# Substitutions in an antibody Fv designed against Legionella FliJ

Target, the flagellar protein FliJ: MNKTLIALMNKLSWQLNEVSQALQTITNEQANLQKTDAGLQKQLQKACATTTIIYPEQEISRLHFIMHKQQQSEHLKLEMKELEAQQAQLEERKIRLHTELKMLDRYQEKQQEKALANEISRQQNTIDEWVLQRKELA

Starting Fv: VH: QITLKESGPTLVKPTQTLTLTCTFSGFSRSDIYYTDSWIRQPPGKALEWLASIDFLGDTTNNPSLKSRLTVTKDTSKNQVVLTMTNMDPVDTATYYCARSIYRMLKSGTFQIWGQGTLVTVSS VL: DIQMTQSPSSLSTSVGDRVTITCRASQDIDRKLAWYQQKPGKAPKLLIYAAKFLESGVASRFSGSGSGTDFTFTISSLQPEDVATYFCQQSYDTPYTFGQGTKLEIK

The predicted pose of the binder on its target:
């Protein structure tokens, strides 16, 4: 068994686990941002539906509130877009790690098959030599 | 809160190899994923980014110094190590380690810095 | 490499004054610009990321604007504790590069 191959496979397995954990964290953060934006949309609906404003100062204050919440929602959408990009990059890295690990598994299997074949041949040669020695003494 | 501390020699002779260690301690809630970097500042001059190593151990080196720089990571010791070969007096600078948190709009910026260590290359 | 050029290189002004520092990138870096404060003998402190967003715990008198190649950092009302050197940094592509700094002093 190749110790360098085992160490590499262990490293790749560890990296795959780390990427999977990072992807779960991103998914959790996406849910949190969506919840925050839903709250902003609810506040916007309330402010837009207000019909009992009598004084200009109250209307100006309502419009400032609406503009502020719209800017906050736009900011969250930009953050969600950046998070989606990071998610896509990590998914690609996950696929590459998974593929590399599979290739090393196949290589390890071929090396084990080769070693077994060589041992069988070596055992047969030992038996053949013992038989030949016995014929010579005879 | 996570803190960073640089350690290593403060005086190095020309042609020698510099080895600096950044040790991380404490807790950080910003650990979605991250990149650790080495950045230096010659006296009175601009900061210069040297190299980074991400949470998976993949490295990126400043091309102007690429052949001289090696960055390694030991997660069991919470350490990132910079090795810089063939030191020259022009490499005299304060060396910082810093962490960049890849979250939201902060990628490629450095939120957490060590206190820095002055490395002098002379004689 | 993306070069970052700051203006002015030094600035002396009075407490309460508005301070403006500019940073120009040698190519379009979108909004991927950060501003740092560095006091003598201390590590840099991140103030602003993505051109305009304040890092947690940073005073509201600090602000940033710009995109593409031209960026502006502003202190709305200078305080005594704001005496420091200020740097811009592009976070668009490696190697990450920093401006040469603007040394801010009080008259």
């Amino acid at each position: 068994m190749n110790k360098t191959l085992i160490a590499l496979m262990n490293k790749l397995s560890w990296q795959l686990n780390e990427v999977s954990q990072a992807l779960q964290t991103i998914t959790n953060e996406q849910a949190n941002l969506q919840k925050t934006d839903a709250g902003l949309q609810k506040q916007l609906q309330k402010a837009c539906a207000t019909t009992t404003i009598i004084y200009p100062e109250q209307e100006i204050s309502r419009l400032h509130f609406i503009m502020h919440k719209q800017q906050q929602s736009e900011h969250l959408k930009l953050e969600m877009k950046e998070l989606e990009a990071q998610q896509a990059q990590l998914e690609e890295r996950k696929i590459r790690l998974h593929t590399e690990l599979k290739m090393l598994d196949r290589y390890q299997e071929k090396q084990q098959e080769k070693a077994l074949a060589n041992e069988i041949s070596r055992q047969q040669n030992t038996i053949d030599e013992w038989v030949l020695q016995r014929k010579e003494l005879a | 809160q996570i803190t960073l501390k640089e350690s290593g020699p403060t005086l190095v002779k020309p042609t020698q190899t510099l080895t600096l260690t950044c040790t991380f301690s404490g807790f950080s809630r910003s650990d979605i994923y991250y990149t650790d970097s080495w950045i230096r500042q010659p006296p009175g001059k601009a900061l210069e980014w040297l190299a980074s190593i991400d949470f998976l151990g993949d490295t990126t080196n400043n091309p102007s110094l690429k052949s001289r720089l090696t960055v390694t990571k030991d997660t069991s010791k919470n350490q990132v190590v910079l090795t810089m070969t063939n030191m020259d007096p022009v490499d005299t600078a304060t060396y910082y380690c810093a962490r960049s948190i890849y979250r939201m709009l902060k990628s490629g910026t450095f939120q957490i810095w060590g206190q820095g260590t002055l490395v002098t290359v002379s004689s | 490499d993306i070069q970052m050029t700051q203006s002015p290189s030094s600035l002396s002004t009075s407490v309460g004054d508005r301070v403006t520092i500019t940073c120009r990138a040698s190519q379009d870096i979108d909004r991927k610009l950060a501003w740092y404060q560095q006091k003598p003998g201390k590590a840099p402190k991140l103030l602003i990321y993505a051109a305009k967003f304040l890092e947690s715990g940073v005073a509201s008198r600090f602000s940033g604007s710009g995109s593409g190649t031209d960026f502006t950092f502003t202190i709305s009302s200078l305080q005594p504790e704001d005496v420091a050197t200020y740097f811009c940094q592009q976070s668009y592509d490696t190697p990450y590069t920093f401006g040469q700094g603007t040394k801010l002093e009080i008259k």

The site is a helical surface of FliJ that mixes nonpolar residues (Val19, Ala22, Leu90) with polar and charged ones (Gln15, Glu29, His75, Glu79, Arg93). All structures and binding outcomes here are computed rather than measured. Binder residues are marked HC (heavy chain) or LC (light chain), and unmarked residues belong to the target. Numbering is sequential along each chain. Each design modifies the working design, the best so far, which is initially the starting Fv.

## 1. HC Asp58 to Thr and HC Arg103 to Tyr

HC Asp58 in CDR-H2 forms a salt bridge with Arg93, and HC Arg103 in CDR-H3 forms another with Glu29. For these substitutions, the model expects binding to fall. The variant cannot be placed reliably, but losing two complementary charges is a plausible cause.

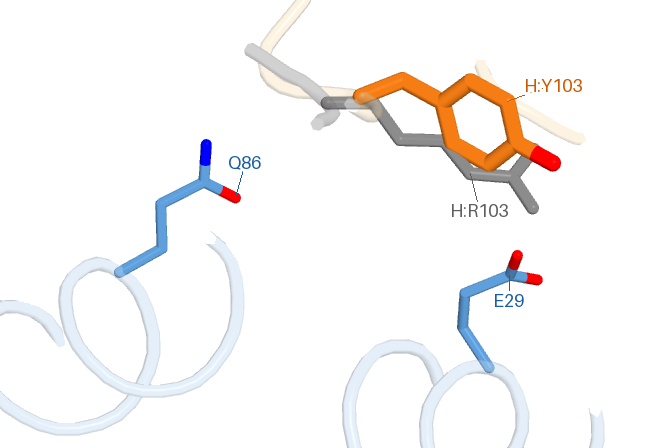
HC Arg103 to Tyr near Glu29 and Gln86, overlaid on the earlier pose, with the old side chain gray, the new orange and target residues blue. The close-ups each come from a single predicted structure, whose polar contacts are dashed; the text goes by what most predictions agree on, which may be fewer bonds.

## 2. LC Arg31 to Lys and LC Phe53 to Asn

LC Arg31 in CDR-L1 has no stable contact, while LC Phe53 in CDR-L2 rests against His75. One would expect this variant to bind more weakly than the working design. Its pose is uncertain, though removing the ring beside His75 may matter more than exchanging two basic residues.

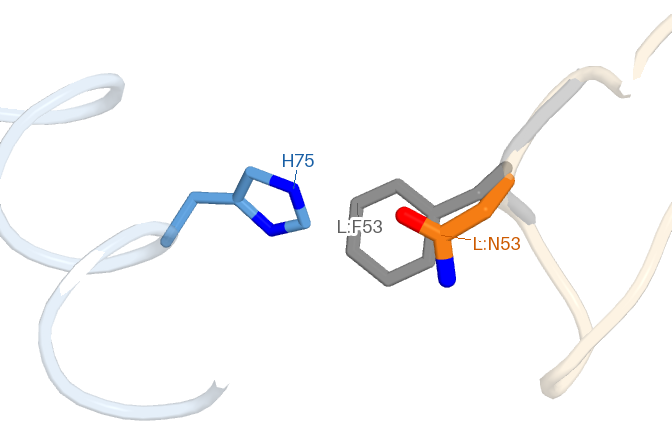
LC Phe53 to Asn beside His75, overlaid on the earlier pose.

## 3. HC Ile32 to Tyr and HC Leu105 to Ser

HC Ile32 in CDR-H1 lies against Thr25 and Ile26, and HC Leu105 in CDR-H3 grazes His75 and Glu82. Introduced together, the substitutions are a predicted setback for binding. No dependable structure emerges, and either the bulkier tyrosine or the loss of leucine's nonpolar surface could be responsible.

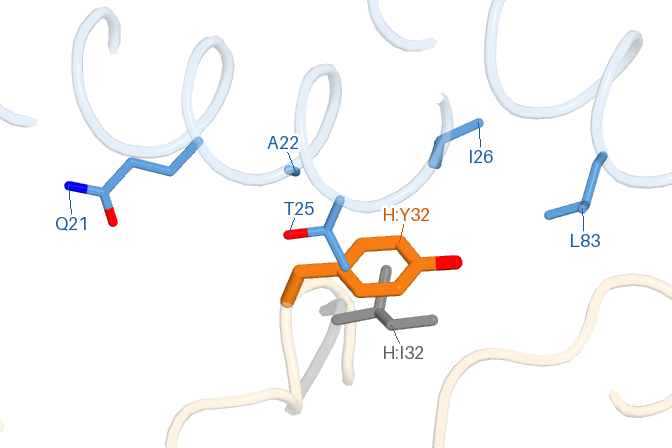
HC Ile32 to Tyr near Ala22, Thr25 and Ile26.

## 4. HC Ile32 to Arg and HC Tyr102 to Arg

HC Ile32 contacts Thr25 and Ile26, while HC Tyr102 in CDR-H3 only brushes Gln86. For this pair, the model expects binding to rise, and the variant becomes the working design.

HC Arg32 lies against Gln21 and hydrogen-bonds to it, and HC Arg102 makes a backbone hydrogen bond with Gln86. Elsewhere, LC Lys52 gains a salt bridge with Glu74, and HC Phe55 leaves Leu90. Added polar bonds and positive charge may suit this glutamate-rich surface, but neither substitution can be credited alone.

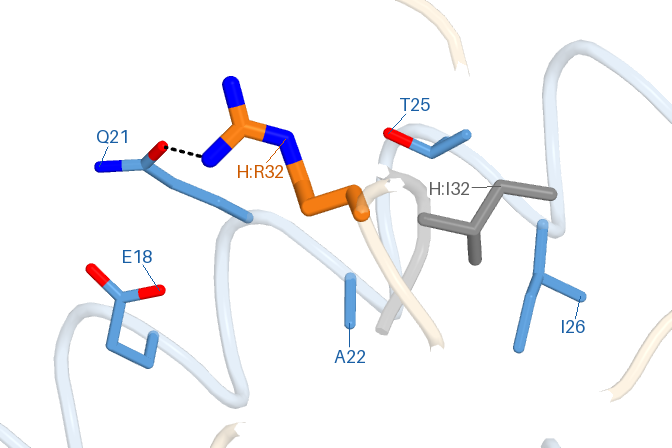
HC Ile32 to Arg near Glu18, Gln21, Thr25 and Ile26.

## 5. HC Met104 to Lys and LC Phe53 to Gln

HC Met104 in CDR-H3 touches His75 and Glu79, and LC Phe53 also meets His75. This variant is expected to bind far more weakly than the working design. Its placement is unresolved, but stripping two nonpolar contacts from His75 could explain the loss.

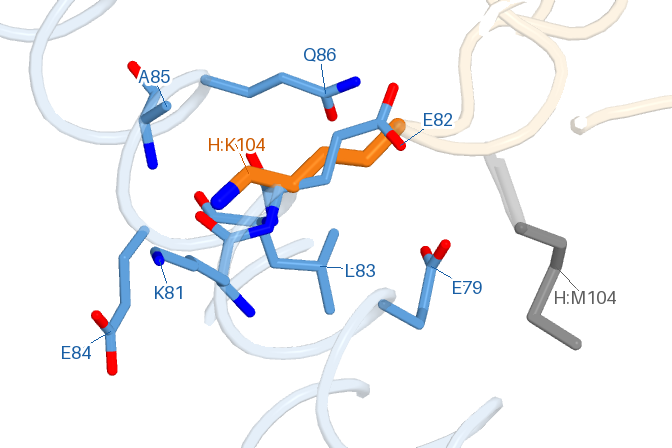
HC Met104 to Lys near Glu79 and Glu82, overlaid on the earlier pose.

## 6. HC Tyr33 to His and LC Phe53 to Asn

HC Tyr33 in CDR-H1 sits against Gln86, and LC Phe53 against His75. In this binder, the pair is a large predicted setback, with no reliable pose. All three designs replacing LC Phe53 fare worse, suggesting that its ring matters, although each carries a second substitution.

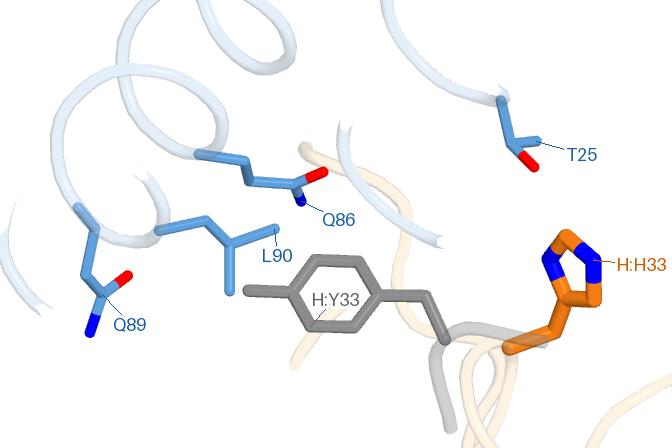
HC Tyr33 to His near Gln86 and Leu90, overlaid on the earlier pose.

## 7. HC Phe55 to Ile and LC Tyr49 to Ile

HC Phe55 in CDR-H2 covers Glu18 and Ala22, and the framework residue LC Tyr49 hydrogen-bonds to His75. Here the model expects binding to fall sharply. New contacts cannot be assigned, but branched isoleucine probably reproduces neither flat ring and lacks tyrosine's hydroxyl.

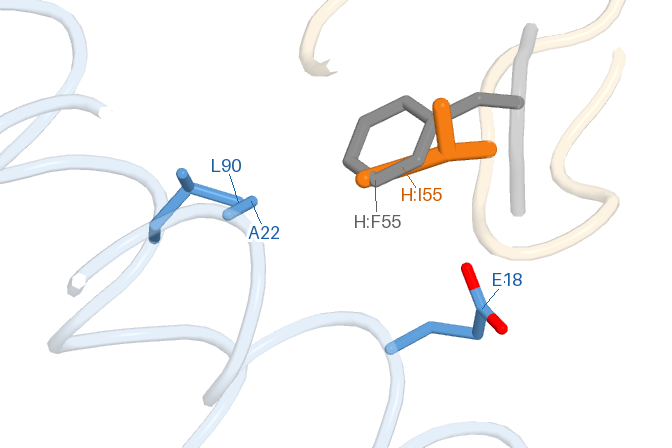
HC Phe55 to Ile near Glu18, Ala22 and Leu90.

## 8. HC Leu105 to His

In the working design, HC Leu105 nestles against His75 and Leu78 and makes a backbone hydrogen bond with Glu82. One would expect the histidine variant to bind more weakly. Its geometry is uncertain, but a polar ring plausibly fits beside Leu78 less well than an aliphatic side chain.

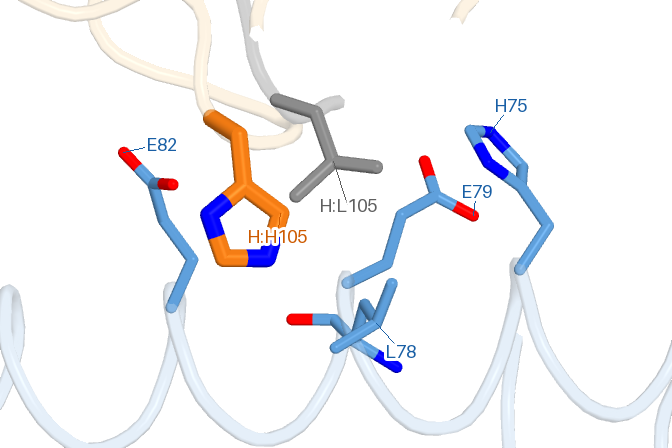
HC Leu105 to His among His75, Leu78, Glu79 and Glu82.

## 9. LC Arg31 to Tyr and LC Tyr49 to Ser

LC Arg31 now touches Leu78, and LC Tyr49 hydrogen-bonds to His75. Together, the substitutions are predicted to be neutral for binding, and they are not carried forward. Neither new residue holds a stable contact, while HC Asp54 gains a salt bridge with Arg93. That gain may offset the losses, or the lost contacts may contribute little.

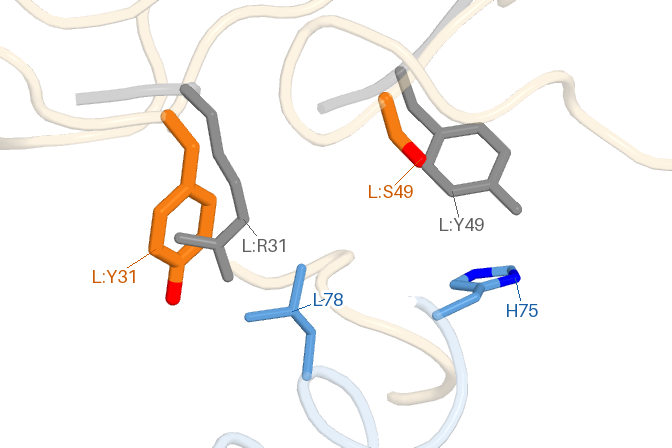
LC Arg31 to Tyr and LC Tyr49 to Ser near His75 and Leu78.

## 10. HC Gly57 to Glu

HC Gly57 in CDR-H2 has no persistent contact with the target. With glutamate here, the model expects binding to rise, and the substitution joins the working design.

HC Glu57 forms a salt bridge with Lys11 and lies against Trp14. HC Arg32 also gains a salt bridge with Glu18, and HC Leu105 reaches Glu79. The likely benefit is that glutamate offers both a complementary charge and packing surface where glycine has no side chain.

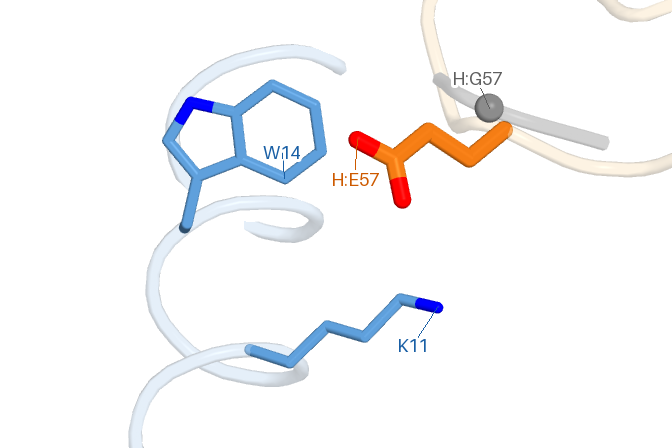
HC Gly57 to Glu beside Lys11 and Trp14.

## 11. LC Tyr49 to Asn

LC Tyr49 still hydrogen-bonds to His75. As modelled, the asparagine variant probably binds more weakly than the working design. LC Asn49 makes no stable contact and HC Leu105 loses His75, although HC Leu56 gains contact with Arg93. Asparagine may be too short to reach His75, but serine is tolerated in the pair of design 9, so that bond seems dispensable in some settings.

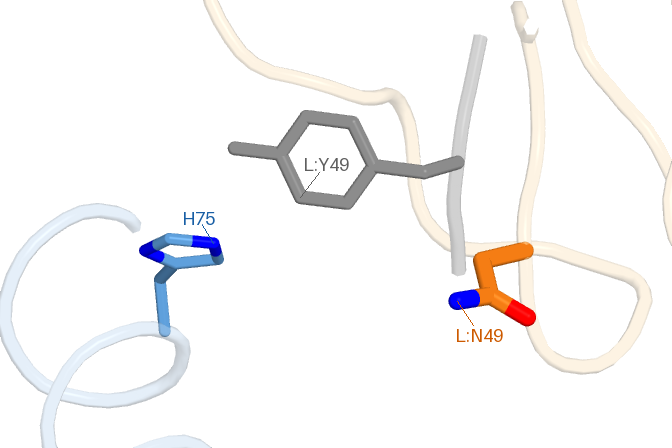
LC Tyr49 to Asn near His75.

## 12. HC Arg32 to Ile and HC Ser107 to Arg

HC Arg32 pairs with Glu18 and hydrogen-bonds to Gln21, while HC Ser107 in CDR-H3 skims Glu82. Introduced together, these substitutions are a computed setback. HC Ile32 still touches Gln21 but loses both polar bonds, HC Arg107 hardly engages Glu82, and HC Leu105 loses His75. The losses appear to go uncompensated, though the two substitutions cannot be separated.

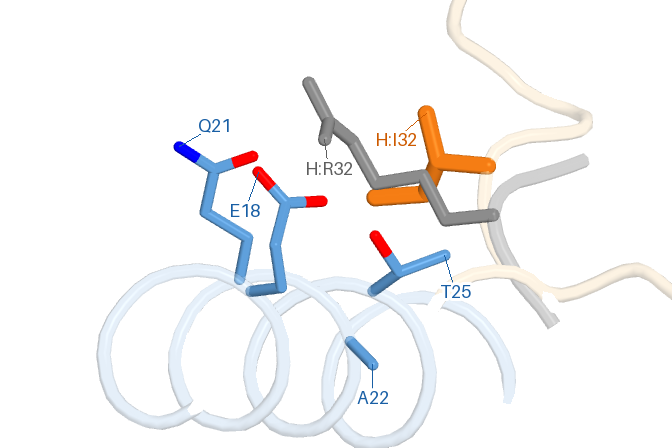
HC Arg32 to Ile near Glu18 and Gln21.

## 13. HC Leu105 to Gly

HC Leu105 fits among His75, Leu78, Glu79 and Glu82, with a backbone hydrogen bond to Glu82. For glycine, the model expects binding to fall steeply. The Fv adopts a different pose, in which HC Gly105 only grazes Leu116. Leucine's side chain therefore seems to anchor the loop on this helix.

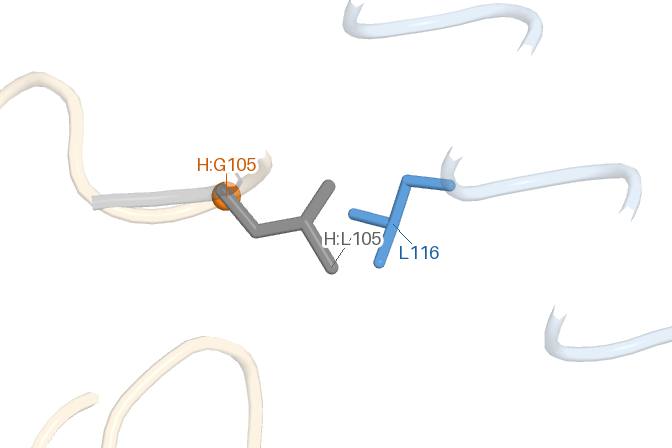
HC Leu105 to Gly near Leu116, with the earlier binder overlaid on the new pose.

## 14. HC Arg32 to Ile and HC Met104 to Arg

HC Arg32 bonds with Glu18 and Gln21, and HC Met104 lies against Glu79. One would expect this variant to bind more tightly than the working design, and both substitutions are kept.

HC Ile32 now rests on Ala22 and Thr25. HC Arg104 retains the Glu79 contact and adds a backbone hydrogen bond with Glu82, while HC Arg103 gains contact with Leu83 and a hydrogen bond to Gln86. Because HC Ile32 also appears in design 12, the difference plausibly comes from a better seated CDR-H3, although HC Arg104 is never tested alone.

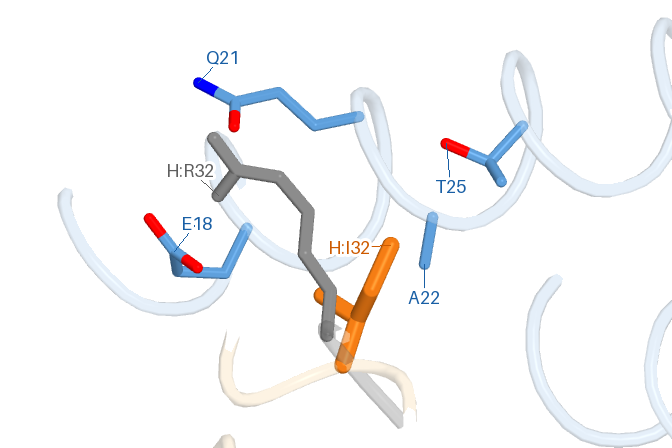
HC Arg32 to Ile near Glu18, Gln21, Ala22 and Thr25.

## What the target favors

Design 14 is the best overall and is predicted to bind far better than the starting Fv. It differs by HC Gly57 to Glu, HC Tyr102 to Arg and HC Met104 to Arg.

Final Fv: VH: QITLKESGPTLVKPTQTLTLTCTFSGFSRSDIYYTDSWIRQPPGKALEWLASIDFLEDTTNNPSLKSRLTVTKDTSKNQVVLTMTNMDPVDTATYYCARSIRRRLKSGTFQIWGQGTLVTVSS VL: DIQMTQSPSSLSTSVGDRVTITCRASQDIDRKLAWYQQKPGKAPKLLIYAAKFLESGVASRFSGSGSGTDFTFTISSLQPEDVATYFCQQSYDTPYTFGQGTKLEIK

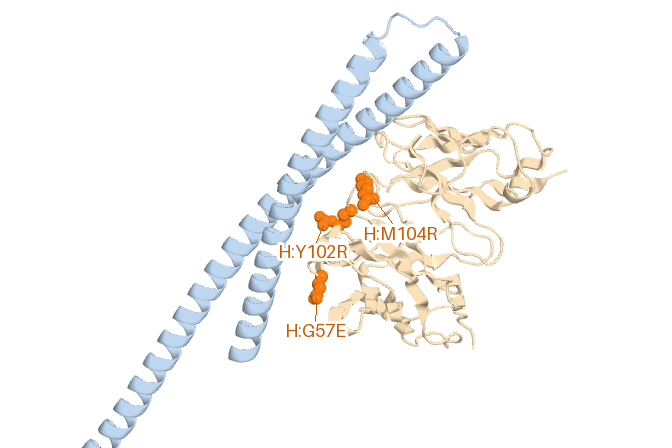
The final complex, with the target pale blue, the binder pale orange and side chains that differ from the start as orange spheres.

The predictions favor charges matched to each part of the site. In CDR-H2, acidic HC Glu57 and HC Asp58 pair with Lys11 and Arg93. In CDR-H3, HC Arg103 pairs with Glu29, flanked by arginines that make backbone hydrogen bonds with Gln86 and Glu82. Of these residues, only HC Glu57 is supported by an isolated substitution.

They also favor nonpolar and aromatic packing around His75 and Leu78, most clearly from HC Leu105, probably from LC Phe53 and less certainly from LC Tyr49. Paired substitutions suggest keeping HC Tyr33 and HC Phe55, whereas HC position 32 accepts isoleucine or arginine depending on context. The changes to avoid are making HC Leu105 small or polar, replacing LC Phe53 with an amide side chain, and removing the HC Asp58 and HC Arg103 salt bridges together.